Engineer: The target is protein S100, from Tetrapoda: MGSELENAMGALISVFHSYSGKEGDKYKLSKKELKDLLQNELGSFLETQKDTESVDKIMHELDENGDGEVDFQEFVVLVATLTVACNTFFWEDS

The starting antibody Fv, numbered sequentially along each chain, is: VH: QVQLVQSGAEVKKPGSSVKVSCKASGGTSIYAVDSWVRQAPGQGLEYLGWIILALSLPKYNEKFKGRVTITADKSTSTAYMELSSLRSEDTAVYYCARNVPRHDKDEPGGLYWGQGTMVTVSS VL: DVVMTQSPLSLPVTLGQPASISCRSSQSVDPNNGLNGLYWFQQRPGQSPRRLIYKISNRDSGVPDRFSGSGSGTDFTLKISRVEAEDVGVYYCMQQYMGLITFGQGTKLEIK

The two are predicted to dock like this:
């Protein structure tokens, strides 16, 4: 089996497809699929469980082409952004 | 050099709203996180919420959910905190703080604070 | 809903003597988890808070070595080995948990 990083990459891919494959275009997350993903996988972190306004904001910031859906590349940007935000507490201030 | 400059002191009546701004110079990474904290006279620090700038995504302390709105304008590097339905117990100094990601050992990062904004709620 | 409880809330100390401040969290802290952390802040009179300690026991840059943090699980301590006049102020513990920030009540350190 792969390294921790390889496993994390595999988990990102698997999570995305488990939600994007439910309905519509399997290569993209609809607003509903994104809400479900955020609620189930990042719910306590993002507090998006019952708040569609937060999902709309995320869609707006991630949806570069304005089609109202989020592709895998945009999803990876979301995860990276959250990870960087959390990393600010890891090391000493300068 | 990262500096956060907040809007000036405000005097408000109960039931009204206040909107405090926090403009950053330096530390303008889209990955920065802005937090809002308040301190009533003679009391401790109390967290209101934060916003992830890249996503314009706020997260609120449940105590204030419904009364607090945190937003950001990335083009001006300015975050805003609006508190509605003000009460006398909302009298406090309101601070913004920005967590700036560190890119390498030679680049400054970490947590920076604004100077504070006194909001007084009185009849 | 994390609760941070500090003791004592008021700490008069003679110059040159040690000081110790306790903090208890309702939720366990793992310093190796990037989504959870325990921190100590100093707020001098009339100033914005300043972080002293990150990840339980690591001093921030420029923080004198007389400040030290320790603890595990839910119980944590900030120690000042020898209190100096410039140490007057209020000290807060803070837990960050999955992006939520919770401060303790604060401990006011005074020179008696």
């Amino acid at each position: 089996m792969g390294s921790e990083l390889e496993n994390a990459m595999g988990a990102l891919i698997s999570v995305f497809h488990s939600y994007s494959g439910k309905e519509g275009d399997k290569y993209k997350l609809s607003k509903k699929e994104l809400k479900d993903l955020l609620q189930n996988e990042l719910g306590s972190f993002l507090e998006t469980q019952k708040d569609t306004e937060s999902v709309d904001k995320i869609m707006h910031e991630l949806d570069e082409n304005g089609d109202g859906e989020v592709d895998f590349q945009e999803f990876v940007v979301l995860v990276a952004t959250l990870t960087v935000a959390c990393n600010t507490f890891f090391w000493e201030d300068s | 050099q990262v500096q956060l400059v907040q809007s000036g002191a405000e005097v408000k009546k109960p039931g009204s709203s206040v909107k405090v701004s926090c403009k950053a110079s330096g530390g303008t990474s889209i990955y920065a996180v802005d937090s809002w904290v308040r301190q009533a006279p003679g009391q401790g620090l109390e967290y209101l919420g934060w916003i992830i700038l890249a996503l314009s995504l706020p997260k609120y302390n449940e105590k204030f959910k419904g009364r607090v709105t945190i937003t950001a304008d990335k083009s001006t590097s300015t975050a805003y905190m609006e508190l509605s339905s003000l009460r006398s117990e909302d009298t406090a100094v309101y601070y913004c703080a920005r967590n700036v990601p560190r890119h390498d050992k030679d680049e400054p990062g970490g947590l920076y604070w604004g100077q504070g904004t006194m909001v007084t709620v009185s009849s | 809903d994390v609760v941070m409880t500090q003791s004592p809330l008021s700490l008069p100390v003679t110059l040159g003597q040690p000081a110790s401040i306790s903090c208890r969290s309702s939720q366990s802290v793992d310093p190796n988890n990037g989504l959870n952390g325990l921190y100590w802040f100093q707020q001098r009179p009339g100033q914005s808070p300043r972080r002293l300690i990150y990840k339980i026991s690591n001093r921030d840059s420029g923080v004198p070595d007389r400040f030290s943090g320790s603890g595990s699980g839910t119980d944590f301590t900030l120690k000042i080995s020898r209190v100096e006049a410039e140490d007057v102020g209020v000290y807060y513990c803070m837990q960050q948990y999955m992006g939520l920030i919770t401060f303790g009540q604060g401990t006011k350190l005074e020179i008696k």

Analyst: Every structure and outcome here comes from computational prediction, not from measurement.

Engineer: The first candidate changes N to H at heavy position 99 and D to A at light position 60. What happens?

Analyst: It ranks better and becomes the running best. Heavy H99 rests against target T88 and F89, as the asparagine does. Light A60 gives up a hydrogen bond to target D93, but also removes a negative charge beside that aspartate. Less repulsion may help, though neither mutation is tested alone.

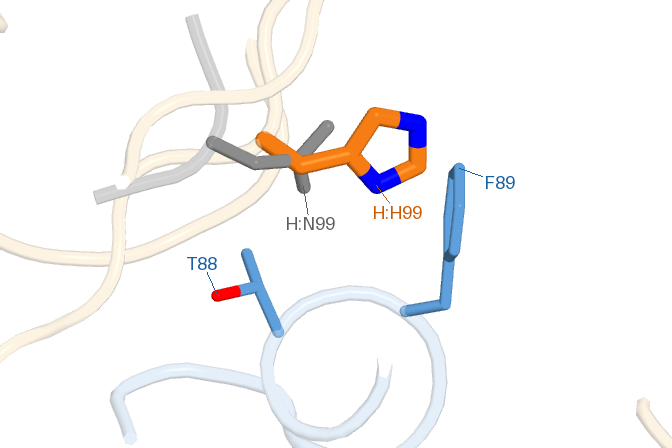
Heavy N to H at position 99 beside target T88 and F89, with the old side chain gray, the new one orange and the target's residues blue. Throughout, dashed lines are the polar contacts of just the one model drawn; the description keeps to bonds found in a majority of the models.

Engineer: From there, what about A to N at heavy 54 and A to R at light 60?

Analyst: The modelled interface deteriorates. Heavy 54 stays peripheral, while light R60 reaches target E92 and S94. Elsewhere, packing against target L82 and F90 is reduced, which may outweigh that gain.

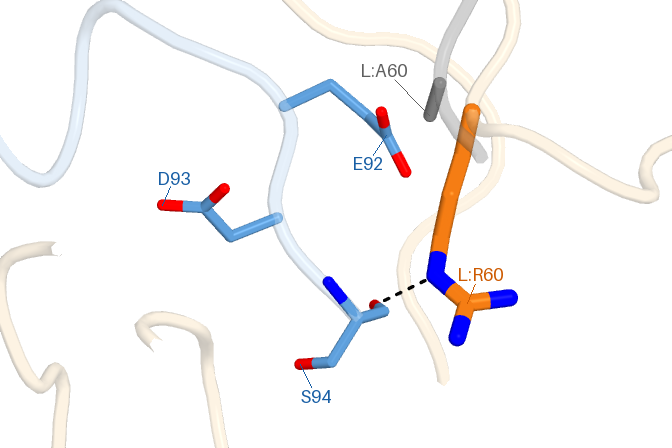
Light A to R at position 60, with target E92, D93 and S94.

Engineer: And G to D at light 34 with Y to N at light 54?

Analyst: That ranks worse. Light D34 moves against target F90, but light 54 loses its contact with target W91. A small amide is probably a poor replacement for an aromatic ring beside tryptophan.

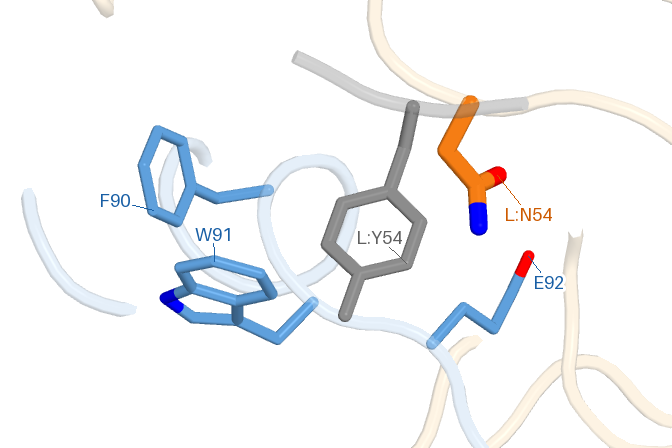
Light Y to N at position 54, with target F90, W91 and E92.

Engineer: How do Y to A at heavy 31, I to Y at heavy 52 and I to D at light 101 fare?

Analyst: They rank far worse, and no reliable binding arrangement emerges. The original residues cover target T81, V84, A85 and F89. Removing a ring, adding bulk or placing a charge beside phenylalanine could each be responsible.

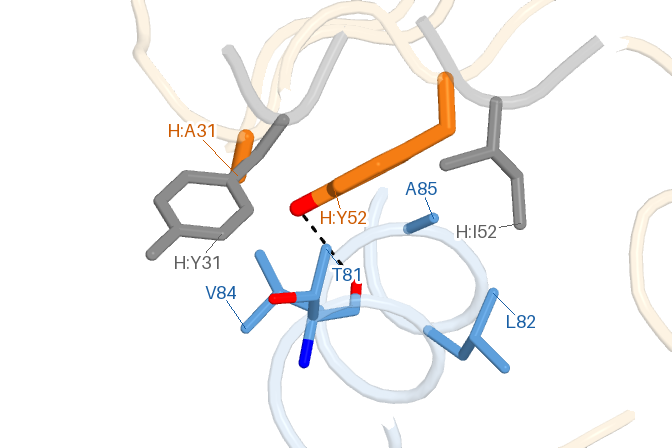
Heavy Y to A at position 31 and I to Y at position 52, with target T81, L82, V84 and A85.

Engineer: What about W to L at heavy 50 and G to Y at light 34?

Analyst: The pair is predicted to be deleterious. Heavy W50 spans target F45 and F89, whereas leucine only grazes F89. Light Y34 meets target F90, apparently without making up the difference.

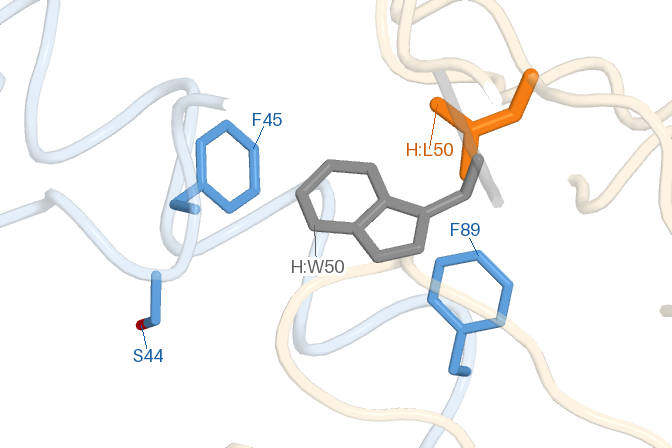
Heavy W to L at position 50, with target S44, F45 and F89.

Engineer: Suppose the heavy chain takes Y to V at position 31, L to M at 57 and P to Y at 101.

Analyst: That candidate ranks far worse. The old side chains touch target T81, V84, L46 and T88, but the new complex is too uncertain for contacts to explain the result. Replacing proline might alter the shape of CDR-H3.

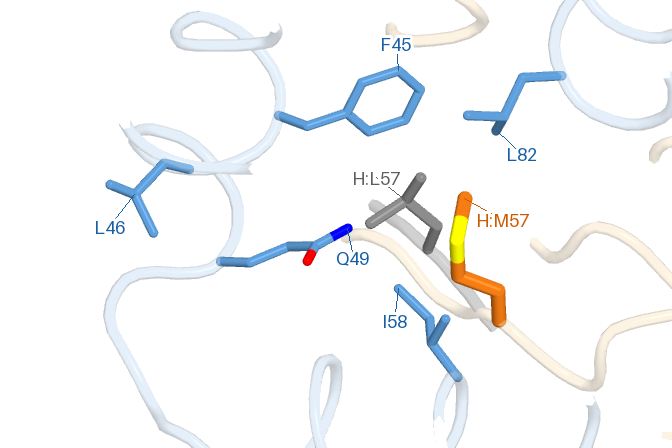
Heavy L to M at position 57, with target F45, L46, I58 and L82.

Engineer: In the light chain, what of N to T at position 36, Y to T at 97 and M to I at 98?

Analyst: The modelled interface improves, and all three join the running best. Light 98 trades a backbone hydrogen bond to target S44 for packing against S44, F45 and F90, while both threonines just brush F90. Branched, hydrophobic isoleucine plausibly suits these rings, although its contribution isn't isolated.

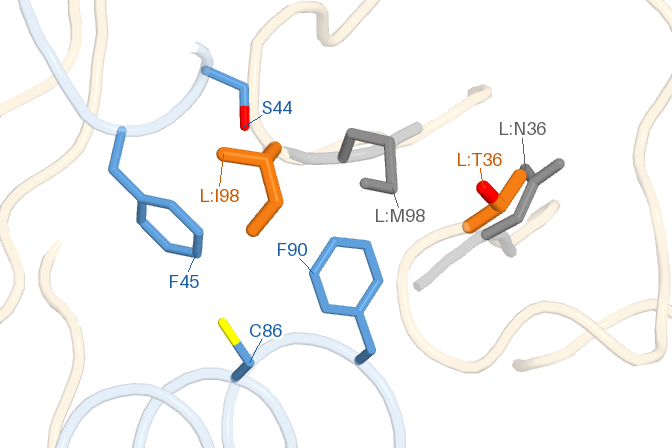
Light M to I at position 98 and N to T at position 36, with target S44, F45, C86 and F90 and the old binder superimposed on the new pose.

Engineer: What follows from L to V at heavy 111 and G to S at light 37?

Analyst: They are predicted to be strongly deleterious. Their faint contacts, with target S94 and F90 respectively, are unchanged and explain little. Heavy I52 loses target F45 and light L35 loses target F90, so the loops may shift.

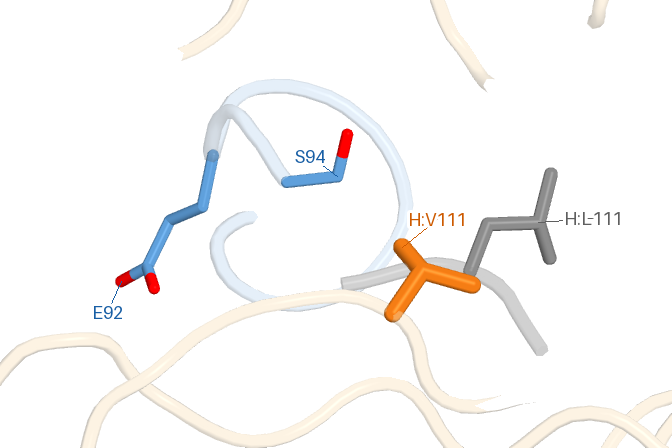
Heavy L to V at position 111, with target E92 and S94.

Engineer: And L to V at heavy 111 paired instead with A to V at light 60?

Analyst: This ranks worse than the running best. Heavy V111 still skims target S94, and light V60 gains contact with target D93. The contacts don't account for the decline.

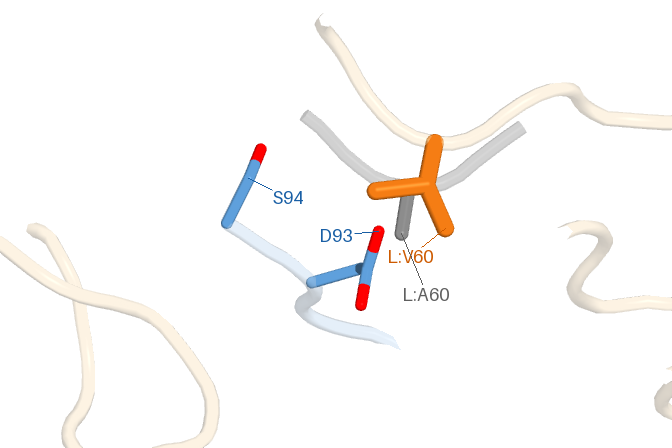
Light A to V at position 60, with target D93 and S94.

Engineer: How about three heavy mutations: L to N at position 57, H to Y at 99 and G to R at 110?

Analyst: They rank far worse, leaving the binder's placement unresolved. In the running best, heavy H99 lies against target T88 and F89, while the other two make only glancing contacts. Extra bulk in CDR-H3 or polarity near target I58 and L82 might be to blame.

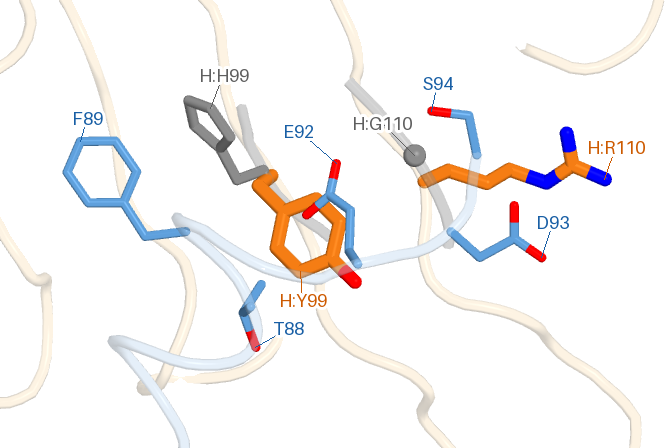
Heavy H to Y at position 99 and G to R at position 110, overlaid on the earlier design's pose, with target T88, F89 and E92 to S94.

Engineer: What do V to L at heavy 33, K to H at heavy 59 and I to F at light 98 do?

Analyst: The modelled interface deteriorates sharply. Heavy 33 keeps its partners, but heavy H59 retains the hydrogen bond to target S44 without the one to L46. Light F98 gains target L42 and loses F90. The bulkier side chains may fit this patch less well.

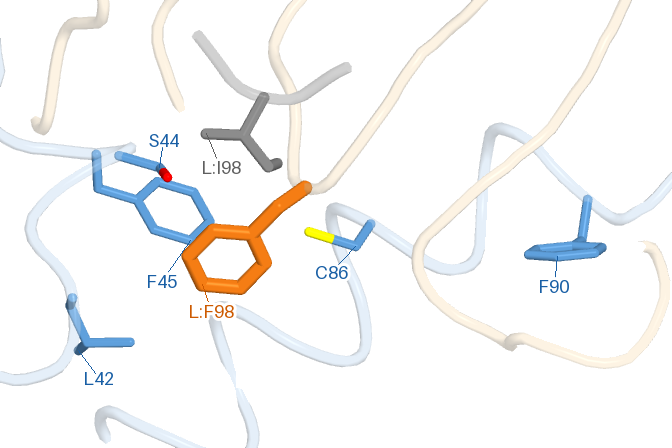
Light I to F at position 98, with target L42, S44, F45 and F90.

Engineer: Then I to T at heavy 52, A to F at heavy 54 and Y to S at light 54?

Analyst: The candidate ranks far worse. Heavy F54 settles against target T81, but heavy 52 gives up its packing with target F45 and A85, and light 54 leaves target D93. The smaller polar replacements probably cover too little surface.

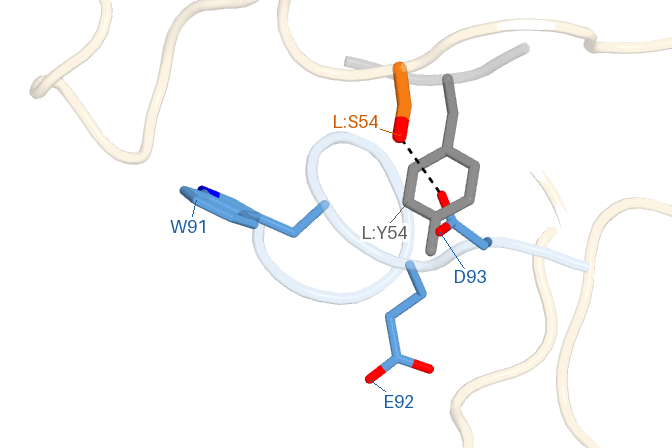
Light Y to S at position 54, with target W91, E92 and D93.

Engineer: What about Y to W at heavy 31 and G to H at heavy 110?

Analyst: The prediction is strongly deleterious. Heavy W31 still covers target T81 and V84 but loses a backbone hydrogen bond to T88. Heavy H110 presses closer to target S94, though the loop may need glycine's flexibility.

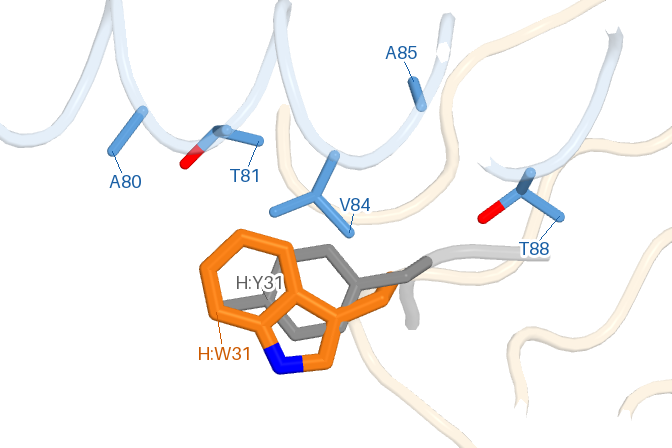
Heavy Y to W at position 31, with target T81, V84 and T88.

Engineer: And G to P at light 34 with Q to A at light 96?

Analyst: These are predicted to be beneficial, and both enter the running best. Light P34 turns a faint contact with target W91 into packing and a backbone hydrogen bond. Light A96 surrenders glutamine's hydrogen bond to target F89 and most of its contact with F89 and F90. Heavy K74 and R102 gain salt bridges to target E61 and D93. Proline against tryptophan may help offset the losses, but the credit belongs to the pair.

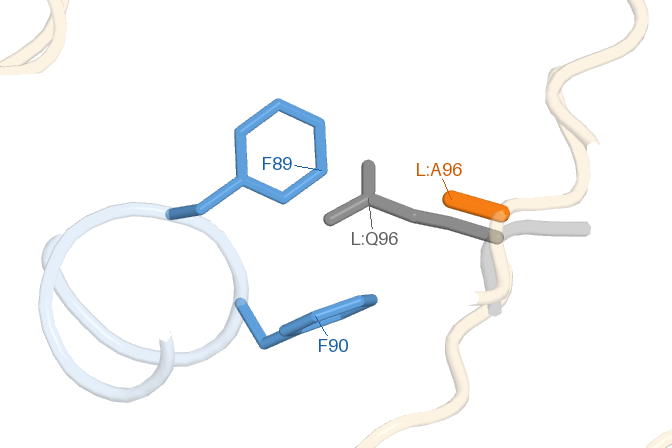
Light Q to A at position 96, with target F89 and F90.

Engineer: How does a candidate with H to Y at heavy 99, L to F at light 35 and I to F at light 98 compare?

Analyst: It ranks worse. Light F35 adds target F45, but heavy Y99 loses target T88 and light F98 again loses target F90. Heavy K59 also loses its hydrogen bonds, suggesting that the larger rings displace useful contacts.

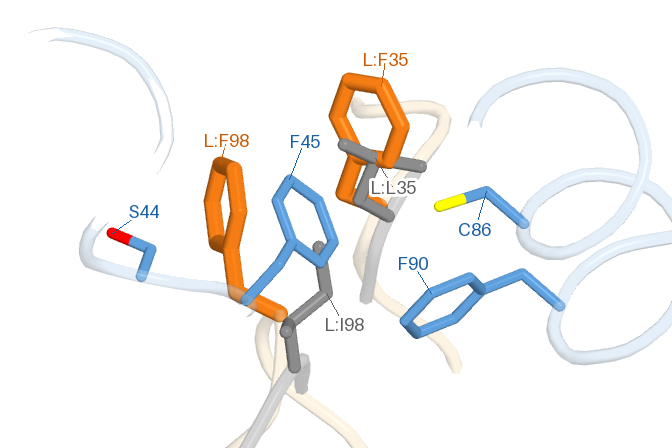
Light I to F at position 98 and L to F at position 35, with target S44, F45, C86 and F90.

Engineer: What of S to R at heavy 56 and L to N at heavy 111?

Analyst: The modelled interface deteriorates. Heavy R56 turns a marginal contact with target E61 into a salt bridge, but heavy N111 parts from the target's tail, and heavy R102 loses its bridge to target D93. Every candidate replacing heavy L111 falls behind, hinting at a role in supporting the loop, though it never changes alone.

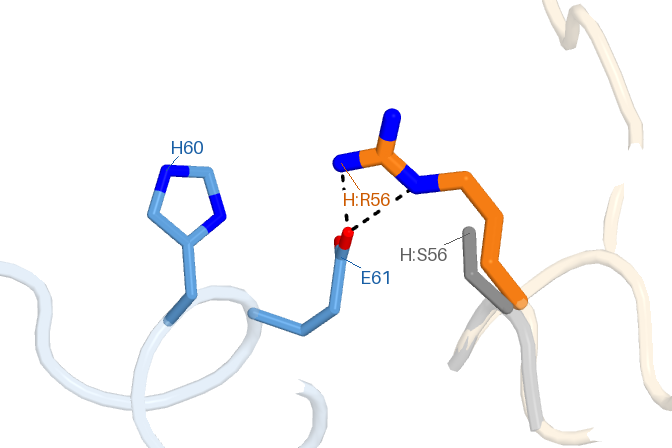
Heavy S to R at position 56, with target H60 and E61.

Engineer: Which design is best overall?

Analyst: The one carrying heavy H99 with light P34, T36, A60, A96, T97 and I98. It ranks far better than the start, with a confidently predicted interface: VH: QVQLVQSGAEVKKPGSSVKVSCKASGGTSIYAVDSWVRQAPGQGLEYLGWIILALSLPKYNEKFKGRVTITADKSTSTAYMELSSLRSEDTAVYYCARHVPRHDKDEPGGLYWGQGTMVTVSS VL: DVVMTQSPLSLPVTLGQPASISCRSSQSVDPNNPLTGLYWFQQRPGQSPRRLIYKISNRASGVPDRFSGSGSGTDFTLKISRVEAEDVGVYYCMQATIGLITFGQGTKLEIK

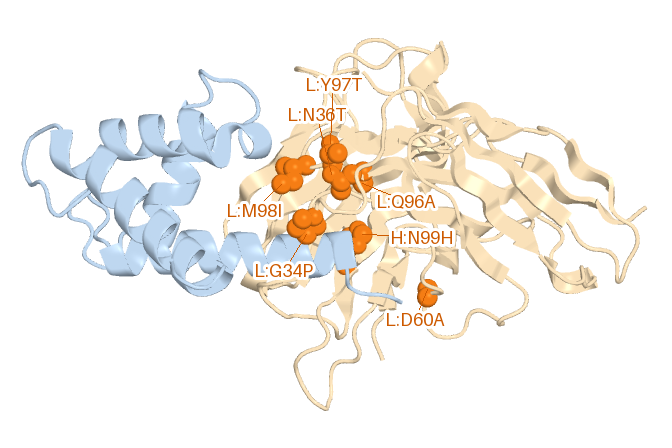
The whole final complex, with the target pale blue, the binder pale orange and side chains that differ from the start as orange spheres.

Engineer: What does this target want from a binder?

Analyst: The predictions favor closely fitted, mostly hydrophobic coverage of its aromatic residues. Heavy V33, W50 and H99 and light I101 surround target F89. Aliphatic heavy I52 and light L35 and I98 cover target F45 and F90, while the rings of light P34 and Y54 meet target W91. Heavy Y31, L55 and P101 line the target helix from L78 to T88.

Around that core, they favor heavy K59 for hydrogen bonds to the target backbone, positive charges at heavy 74 and 102 facing target E61 and D93, and a small neutral residue at light 60. They argue against phenylalanine at light 98, tyrosine at heavy 99, shrinking heavy W50 or light Y54, and replacing heavy Y31, I52, G110 or L111, although each caution rests on mutations made in combination.